The target was ferredoxin from Volvocaceae.

Target sequence: MTGPEPMPTTATATAPTAGKAAPMGGTMARGRMRECIDNCRDCETICEETISHCLNKGGAHAQPDFVLLLADCAVICRTSARFMIHGSLHHVHTCGACAKVCDACADDCESLMGATGGGREDDIMRKCADMCRTCAKSCAKMAATAGGGSA

Starting minibinder sequence: SEEEERRRKEQLRQNIRDFQNLFDFFRSLPIIDETIYSVRELLLYYLSKFIREAKEAARSPEEWRLIRRLEEIRRDLRRFLREAKRDLARR

This is the structural model for those sequences.
């Protein structure tokens, strides 16, 4: 402790603590996880907005099982994002479920687009389907990186 | 016109089907959690919006009869969800 090597870095003001940017970019694995977090947050938002759109539109869009699927998709996306933010190793399980639920949600959104034949109101359904597909892909990749499983 | 009246009646019947189906679905659930409960605000919001719009447009006794059906669904949905909220608050 008495060595002359106790760096007086604070005295020189050479410690640019604002320069912690190097680990902010992280590894490819960290960047891929951040992208998945963002996708899950965006997917949660679009699923909730799509519930409002579908209740206003009515008919095939307002089917109870589809409204519930949108709600469930938002829940699993939020949960998966939180596990990844917390650094939980168990995120692989929530991401696995999230990928499957998002694909089911995208399937239904795409089916409704085909039934109506398009239009401006279908832009929301297309946006939801595309976001769900993107989120499903990134979540599947996150779940796959764990390998392992119960074996 | 008669075509416009037919379209208004068809829209009212679809609204009745949509919200009756949604109400029946929620009633069939064994438990209503906060996620399903928060969807109720959207259900009541859009059902009330459609009732208000239909009242402004209604021109015939049959349209008013269909509006009363929607109001009955809204009343039943409000009662059911108030009961579900009490159950959530106990836990």
């Amino acid at each position: 402790m008495t060595g002359p090597e106790p760096m007086p870095t604070t005295a020189t003001a050479t410690a640019p603590t604002a320069g912690k940017a190097a680990p902010m970019g992280g590894t490819m694995a960290r960047g891929r996880m951040r992208e998945c977090i963002d996708n899950c947050r965006d997917c949660e938002t679009i699923c909730e907005e799509t519930i409002s759109h579908c209740l206003n539109k009515g008919g095939a869009h307002a089917q109870p099982d589809f409204v519930l699927l949108l709600a469930d998709c938002a829940v699993i996306c939020r949960t998966s994002a939180r596990f990844m933010i917390h650094g939980s190793l168990h995120h692989v399980h929530t991401c696995g479920a999230c990928a499957k639920v998002c694909d089911a949600c995208a399937d239904d959104c795409e089916s409704l687009m085909g039934a109506t034949g398009g239009g401006r109101e279908d832009d929301i359904m297309r946006k939801c389907a595309d976001m769900c597909r993107t989120c499903a892909k990134s979540c599947a990749k996150m779940a796959a990186t764990a390998g392992g499983g119960s074996a | 016109s008669e075509e416009e009246e037919r379209r208004r009646k068809e829209q009212l019947r679809q609204n009745i089907r949509d919200f009756q189906n949604l109400f029946d679905f929620f009633r069939s659930l064994p438990i209503i959690d906060e996620t399903i409960y928060s969807v109720r605000e959207l259900l009541l919001y859009y059902l009330s919006k459609f009732i208000r719009e239909a009242k402004e447009a209604a021109r015939s006794p049959e349209e008013w009869r269909l509006i009363r059906r929607l109001e009955e669904i809204r009343r039943d949905l409000r009662r059911f969800l108030r009961e579900a909220k009490r159950d959530l608050a106990r836990r």

All structures and changes in binding reported here were predicted by computation, and none was measured.

In the first step, Thr35Phe+Ile36Val in the binder appeared to impair predicted binding severely. In the binder's second helix, Thr35 had rested against target Val75, while Ile36 had only grazed target Leu68. The variant could not be placed on the target with confidence. A phenyl ring may have been too large for the threonine's space, but the two mutations were not separated. The starting design remained the incumbent, the best so far.

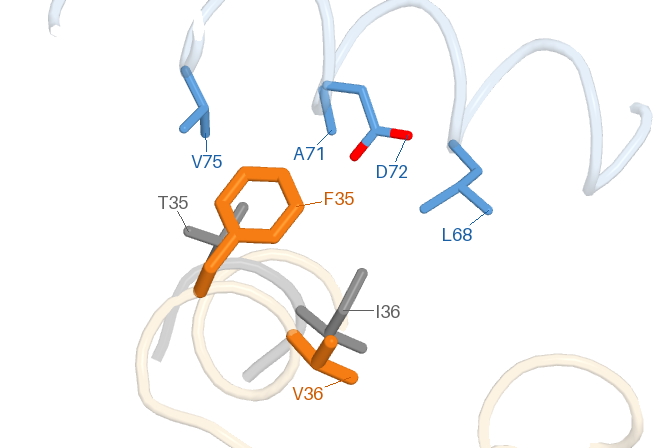
Thr35Phe+Ile36Val near target Leu68, Ala71, Asp72 and Val75, with old side chains in gray, new ones in orange and target residues in blue. Only one of the repeated predictions is pictured each time, with dashes for its possible hydrogen bonds; a bond that most other predictions lack is treated as absent in the text.

Benchmarked against the incumbent, the Gln11Arg+Asp18Thr variant of step 2 ranked far lower for predicted binding. Asp18, in the binder's first helix, had lain against target Gly58 and Ala62 and hydrogen-bonded to the backbone of Gly59 in a target loop. Threonine lost that bond and merely brushed Gly59 and Ala62. Binder position 11 had no lasting contact in either form, so the loosened hold on the loop was the likelier cause.

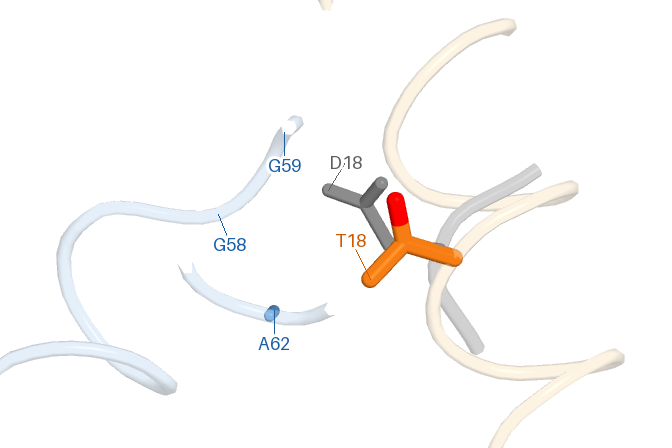
Asp18Thr beside target Gly58, Gly59 and Ala62.

Introduced into the incumbent at step 3, Leu43Ile produced a gain in predicted binding. Both side chains met target Leu55 from the binder's second helix. The new contacts arose in the first helix, where binder Leu22 reached target Leu55 and binder Phe26 reached target Leu68. Isoleucine branches closer to the backbone than leucine, and that shape may have let its hydrophobic neighbors settle more closely onto the target. The mutation was carried forward.

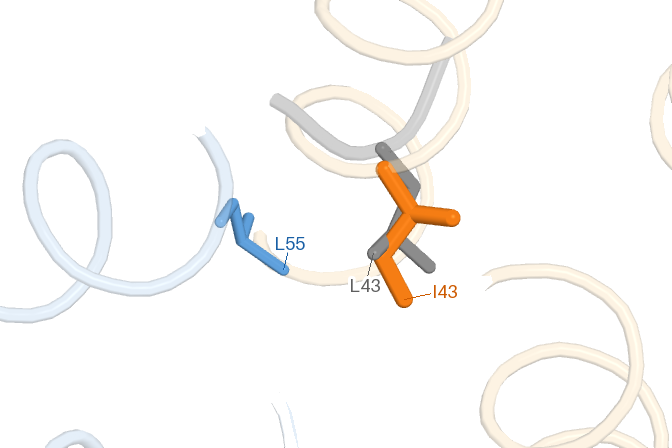
Leu43Ile beside target Leu55.

In comparison to the new incumbent, the step 4 binder carrying Val39Tyr+Tyr46His+Lys49Ile showed a large loss of predicted affinity. Along the binder's second helix, Val39 had skimmed target Val67 and Ala71, Tyr46 had covered target Ser52, Leu55 and Asn56, and Lys49 had hydrogen-bonded to that asparagine. No reliable complex emerged for the variant. Crowding at 39, a smaller ring at 46 and the loss of the amine at 49 were all plausible contributors.

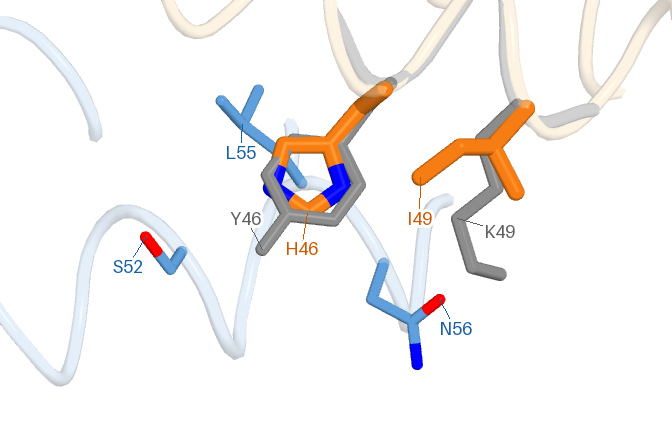
Tyr46His+Lys49Ile with target Ser52, Leu55 and Asn56.

At step 5, Phe50Lys+Arg69Glu was about neutral for predicted binding. Binder Phe50 had leaned on target Asn56, and lysine kept that contact while adding a hydrogen bond to the same residue's backbone. Lysine can do both because its amine sits at the end of a hydrocarbon chain. Position 69, in the binder's third helix, had no stable contact before or after. The extra bond brought no evident net benefit, and the incumbent stayed.

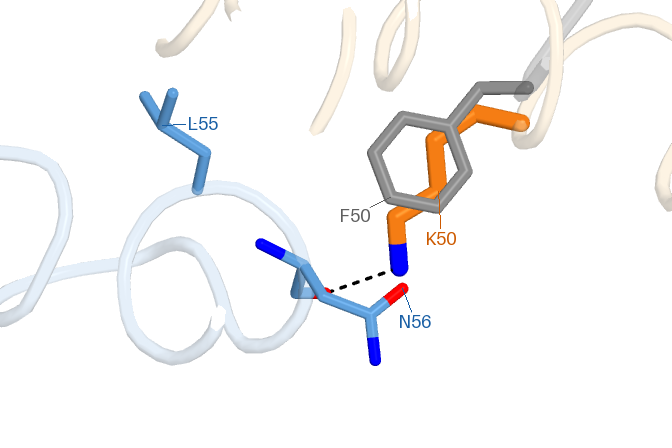
Phe50Lys with target Leu55 and Asn56.

Spanning the binder's first two helices, Asn21Tyr+Thr35Phe+Tyr46Leu greatly weakened predicted binding in step 6. Binder Asn21 had touched target Pro64, Thr35 had touched target Val75, and Tyr46 had lain across target Ser52, Leu55 and Asn56. The variant's position was too uncertain for new contacts to be read. Phe35 had now appeared in two heavy losses, though never alone, and removing the aromatic ring at 46 could have mattered as much.

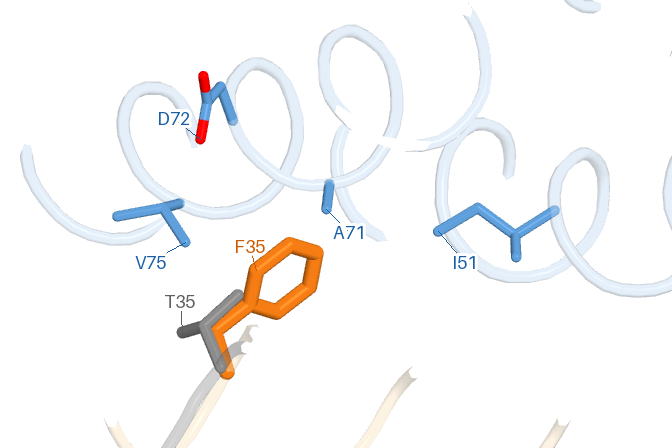
Thr35Phe, with the variant laid onto the earlier design's pose, near target Ile51, Ala71, Asp72 and Val75.

In step 7, Phe26Tyr+Tyr46Ile+Phe50Tyr appeared to impair modelled binding sharply. Binder Phe26 had sat against target Val67 and Leu68, while binder Tyr46 and Phe50 had shared the patch around target Asn56. The prediction did not settle on a trustworthy arrangement. A hydroxyl brought up to hydrophobic side chains might have been costly, as might a branched side chain in place of the flat ring at 46, but neither was isolated.

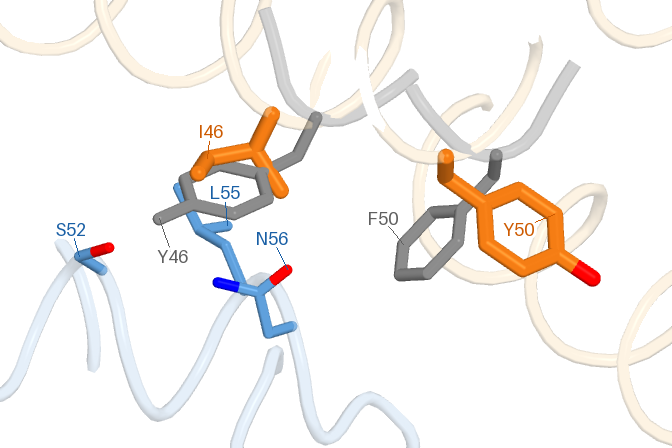
Tyr46Ile+Phe50Tyr with target Ser52, Leu55 and Asn56.

Set against the incumbent, the Tyr46Phe+Glu72Arg variant of step 8 ranked lower for predicted binding. Phenylalanine covered target Ser52, Leu55 and Asn56 just as tyrosine had, and position 72 in the binder's third helix made no regular contact with either side chain. The contacts therefore did not explain the loss, which could have come from the missing hydroxyl or the reversed charge. Neither mutation was kept.

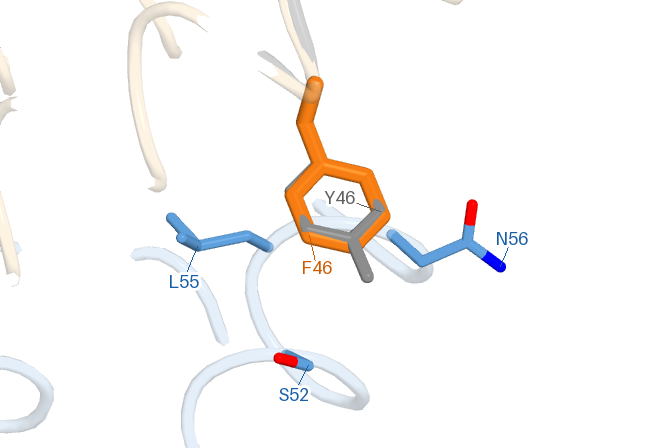
Tyr46Phe with target Ser52, Leu55 and Asn56.

Placed in the incumbent at step 9, Asn21Ile+Thr35Ile+Lys49Leu produced a large loss in predicted binding. The three polar binder residues had engaged target Pro64, Val75 and Asn56, respectively, and their hydrophobic replacements gave no dependable binding geometry. Leucine could not supply the lysine's side-chain hydrogen bond, which offered one possible reason. More hydrophobic surface was not in itself an advantage.

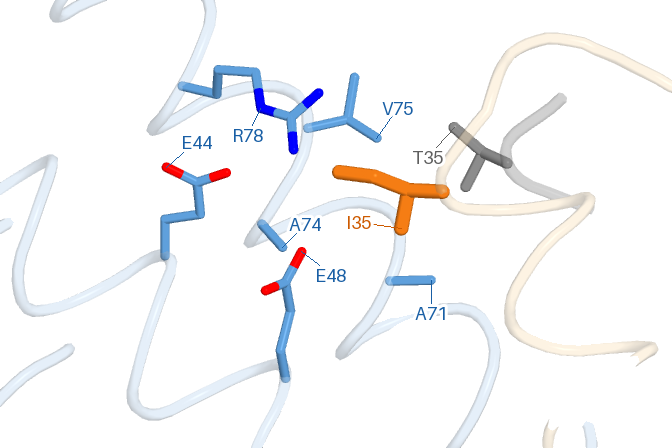
Thr35Ile among target Glu44, Glu48, Ala71, Ala74, Val75 and Arg78.

Compared with the incumbent, the step 10 binder carrying Ile16Val+Tyr46Phe+Phe50Lys showed a gain in predicted affinity. Binder Phe46 retained the contacts with target Ser52, Leu55 and Asn56, and Lys50 both lay against Asn56 and hydrogen-bonded to its backbone. Position 16, in the binder's first helix, stayed out of steady contact. Neither Tyr46Phe nor Phe50Lys had been part of a gain before, so the benefit may have come from their pairing or indirectly from Val16. All three mutations were carried forward.

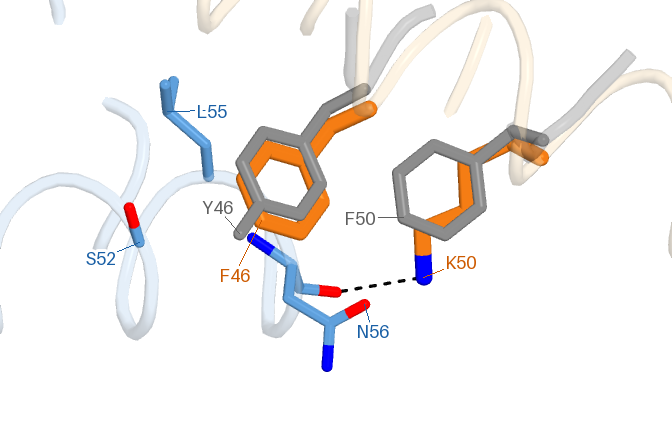
Tyr46Phe+Phe50Lys with target Ser52, Leu55 and Asn56.

At step 11, Glu72Arg alone had essentially no effect on predicted binding. Neither glutamate nor arginine engaged the target from this site in the binder's third helix, and the mutation was not adopted. The result suggested that the loss in step 8 had owed more to Tyr46Phe, made while binder position 50 was still phenylalanine, although the backgrounds differed.

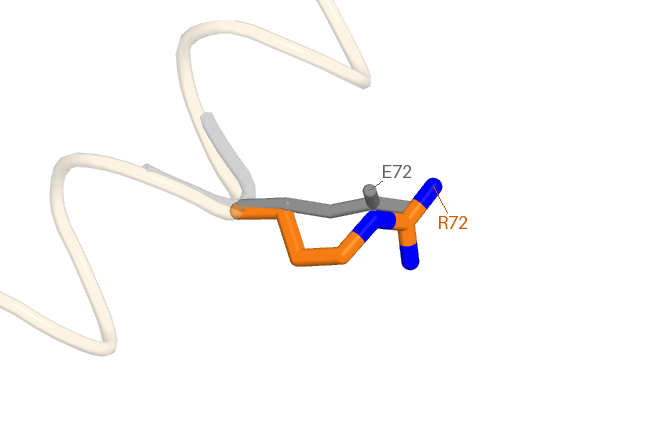
Glu72Arg, with no target residue near enough to be drawn.

Located in the binder's second and third helices, Leu44Phe+Lys50Phe+Arg75Ser weakened predicted binding in step 12. Restored Phe50 still touched target Asn56 but gave up the hydrogen bond to its backbone. Binder positions 44 and 75 had no persistent contacts either way, though indirect effects remained possible. As in step 8, a variant with phenylalanine at both 46 and 50 fell behind, hinting that this partly polar patch preferred a polar group at one of them.

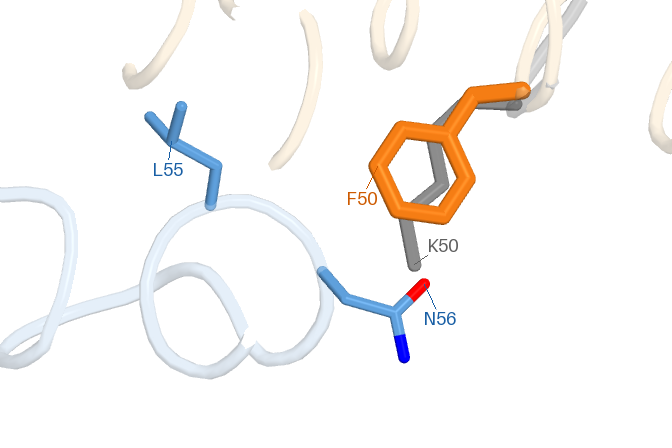
Lys50Phe with target Leu55 and Asn56.

In step 13, Arg13Glu appeared to impair predicted binding. This residue in the binder's first helix made no sustained contact with the target before or after, so the contacts gave no explanation. The charge reversal might have altered longer-range electrostatics or the stability of the helix. Arg13 was retained.

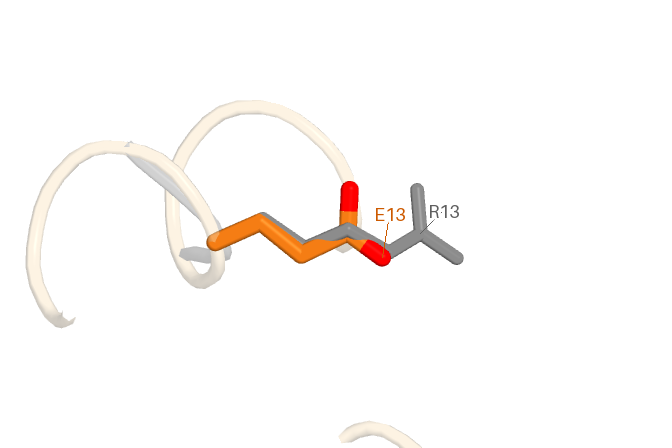
Arg13Glu, with no target residue close enough to show.

Benchmarked against the incumbent, the Arg74Glu variant of step 14 ranked about equally for predicted binding. Position 74, in the binder's third helix, lay outside the interface with either charge. The same substitution that had been costly at binder position 13 was thus tolerated here, and the incumbent was unchanged.

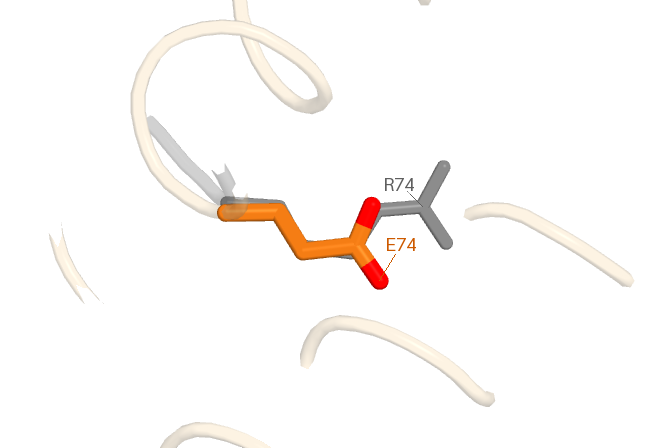
Arg74Glu, with no target residue within drawing distance.

Introduced at step 15, Phe19Asp+Phe26Tyr produced a steep loss in predicted binding relative to the incumbent. Binder Phe19 had lightly touched target Leu55, and aspartate lost even that. Tyr26 hydrogen-bonded to the backbone of target Pro64 and Leu68 and lay against both, but lacked the phenylalanine's contact with target Val67. Elsewhere, binder Lys50 let go of target Asn56 entirely. A charge near the hydrophobic patch or the added hydroxyl may have shifted the binder, and the new hydrogen bonds did not compensate.

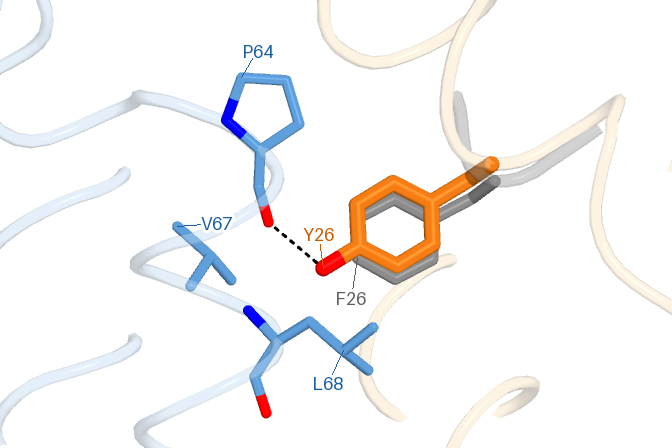
Phe26Tyr with target Pro64, Val67 and Leu68.

In comparison to the incumbent, the step 16 binder carrying Arg40Leu+Arg74Glu showed a gain in predicted affinity. Neither position held a direct contact before or after, but binder Leu22 newly reached target Ala62. Since Arg74Glu alone had been neutral on the same incumbent, Arg40Leu in the second helix was the probable contributor, by itself or together with Glu74. It may have adjusted how the binder's helices sat together. Both mutations were carried forward.

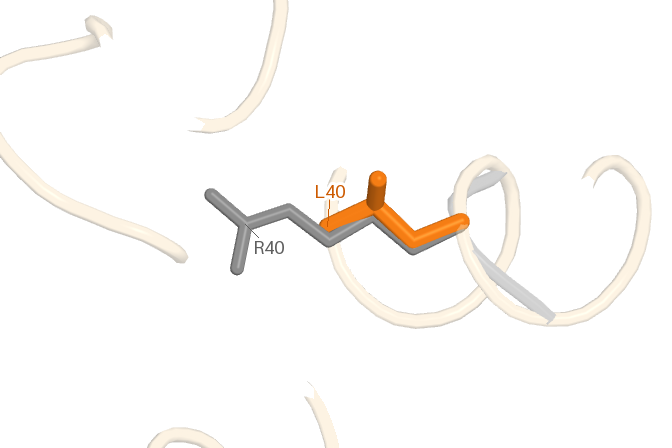
Arg40Leu, with no target residue near enough to be drawn.

At step 17, Asp18Leu+Ile43Leu+Phe46His was strongly unfavorable for predicted binding. Binder Leu18 still met target Gly58 but lost the backbone hydrogen bond to Gly59, and Leu43 only grazed target Leu55. Binder His46 hydrogen-bonded to the side chain and backbone of target Ser52 while staying against Leu55 and Asn56.

The effects spread beyond the mutated sites. Binder Thr35 and Leu42 picked up target Val75 and Ile51, respectively, whereas binder Gln14 left target Gly59, Phe26 left target Pro64, and Lys49 lost its bond to target Asn56. The new interactions apparently did not make up for the old ones. The detachment from Gly59 echoed step 2, though no single mutation could be blamed.

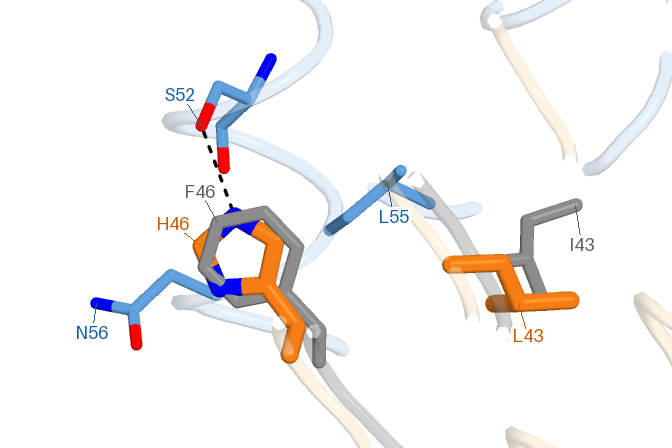
Ile43Leu+Phe46His with target Ser52, Leu55 and Asn56.

Spread over the binder's second and third helices, Phe46Tyr+Lys50Phe+Pro61Glu left predicted binding about as it was in step 18. Tyrosine covered the same target residues, Ser52, Leu55 and Asn56, and binder Phe50 touched Asn56 without the backbone hydrogen bond. Binder position 61 had no steady contact in either form. Unlike in step 12, giving up Lys50 carried no evident cost, perhaps because a polar group had returned at 46. The incumbent was kept.

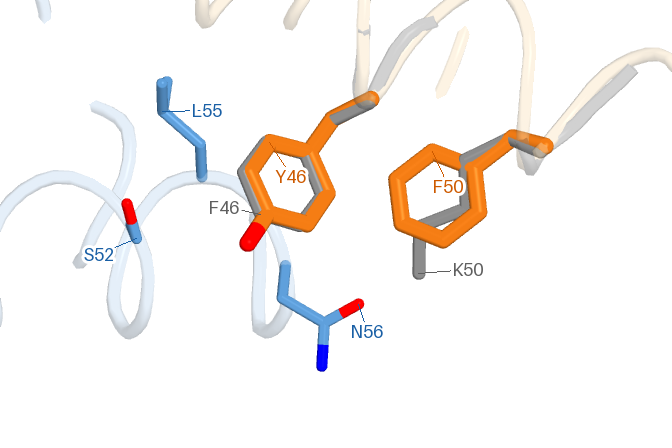
Phe46Tyr+Lys50Phe with target Ser52, Leu55 and Asn56.

The best design overall was the incumbent from step 16, which carried Ile16Val+Arg40Leu+Leu43Ile+Tyr46Phe+Phe50Lys+Arg74Glu. It ranked far above the starting design for predicted binding, and its interface was modelled with confidence.

Final sequence: SEEEERRRKEQLRQNVRDFQNLFDFFRSLPIIDETIYSVLELILYFLSKKIREAKEAARSPEEWRLIRRLEEIERDLRRFLREAKRDLARR

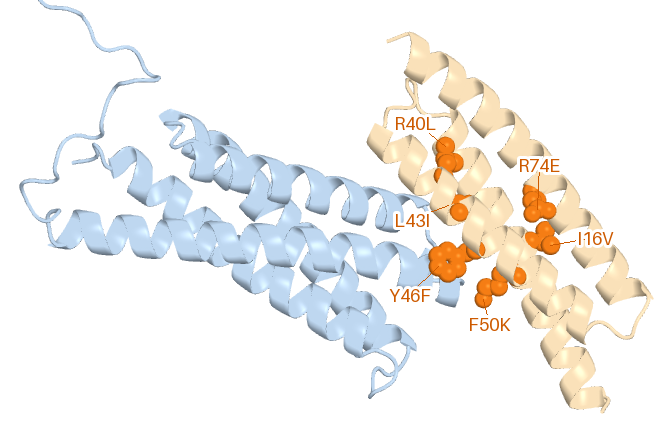
The whole final complex, with the target in pale blue, the binder in pale orange and side chains that differ from the start as orange spheres.

The predictions favored a hydrophobic center flanked by hydrogen bonds, all supplied by the binder's first two helices. Binder Leu22 bridged target Leu55, Ala62 and Pro64, while the rings of binder Phe25 and Phe26 covered target Pro64 and Leu68, with Phe26 also reaching Val67. At binder position 43, against target Leu55, isoleucine was preferred to leucine, the only gain obtained from a single mutation.

At the target loop, the models favored keeping binder Gln14 against Gly59 and Asp18 bonded to its backbone. Around target Asn56, they favored phenylalanine or tyrosine at binder position 46 and a hydrogen-bonding lysine at 49. Phe46 did best with Lys50, whereas Tyr46 tolerated either lysine or phenylalanine at 50. Outside the direct contacts, the predictions supported binder Arg13 over glutamate and, less directly, Leu40 over arginine.

The predictions argued against replacing binder Asp18 or Lys49, putting bulky hydrophobic residues at 35, introducing tyrosine at 26 or aspartate at 19, and using histidine or an aliphatic side chain at 46. Each of these cautions came from mutations made in combination, so their individual costs remained uncertain. New hydrogen bonds were not enough to preserve predicted binding when established contacts were lost with them.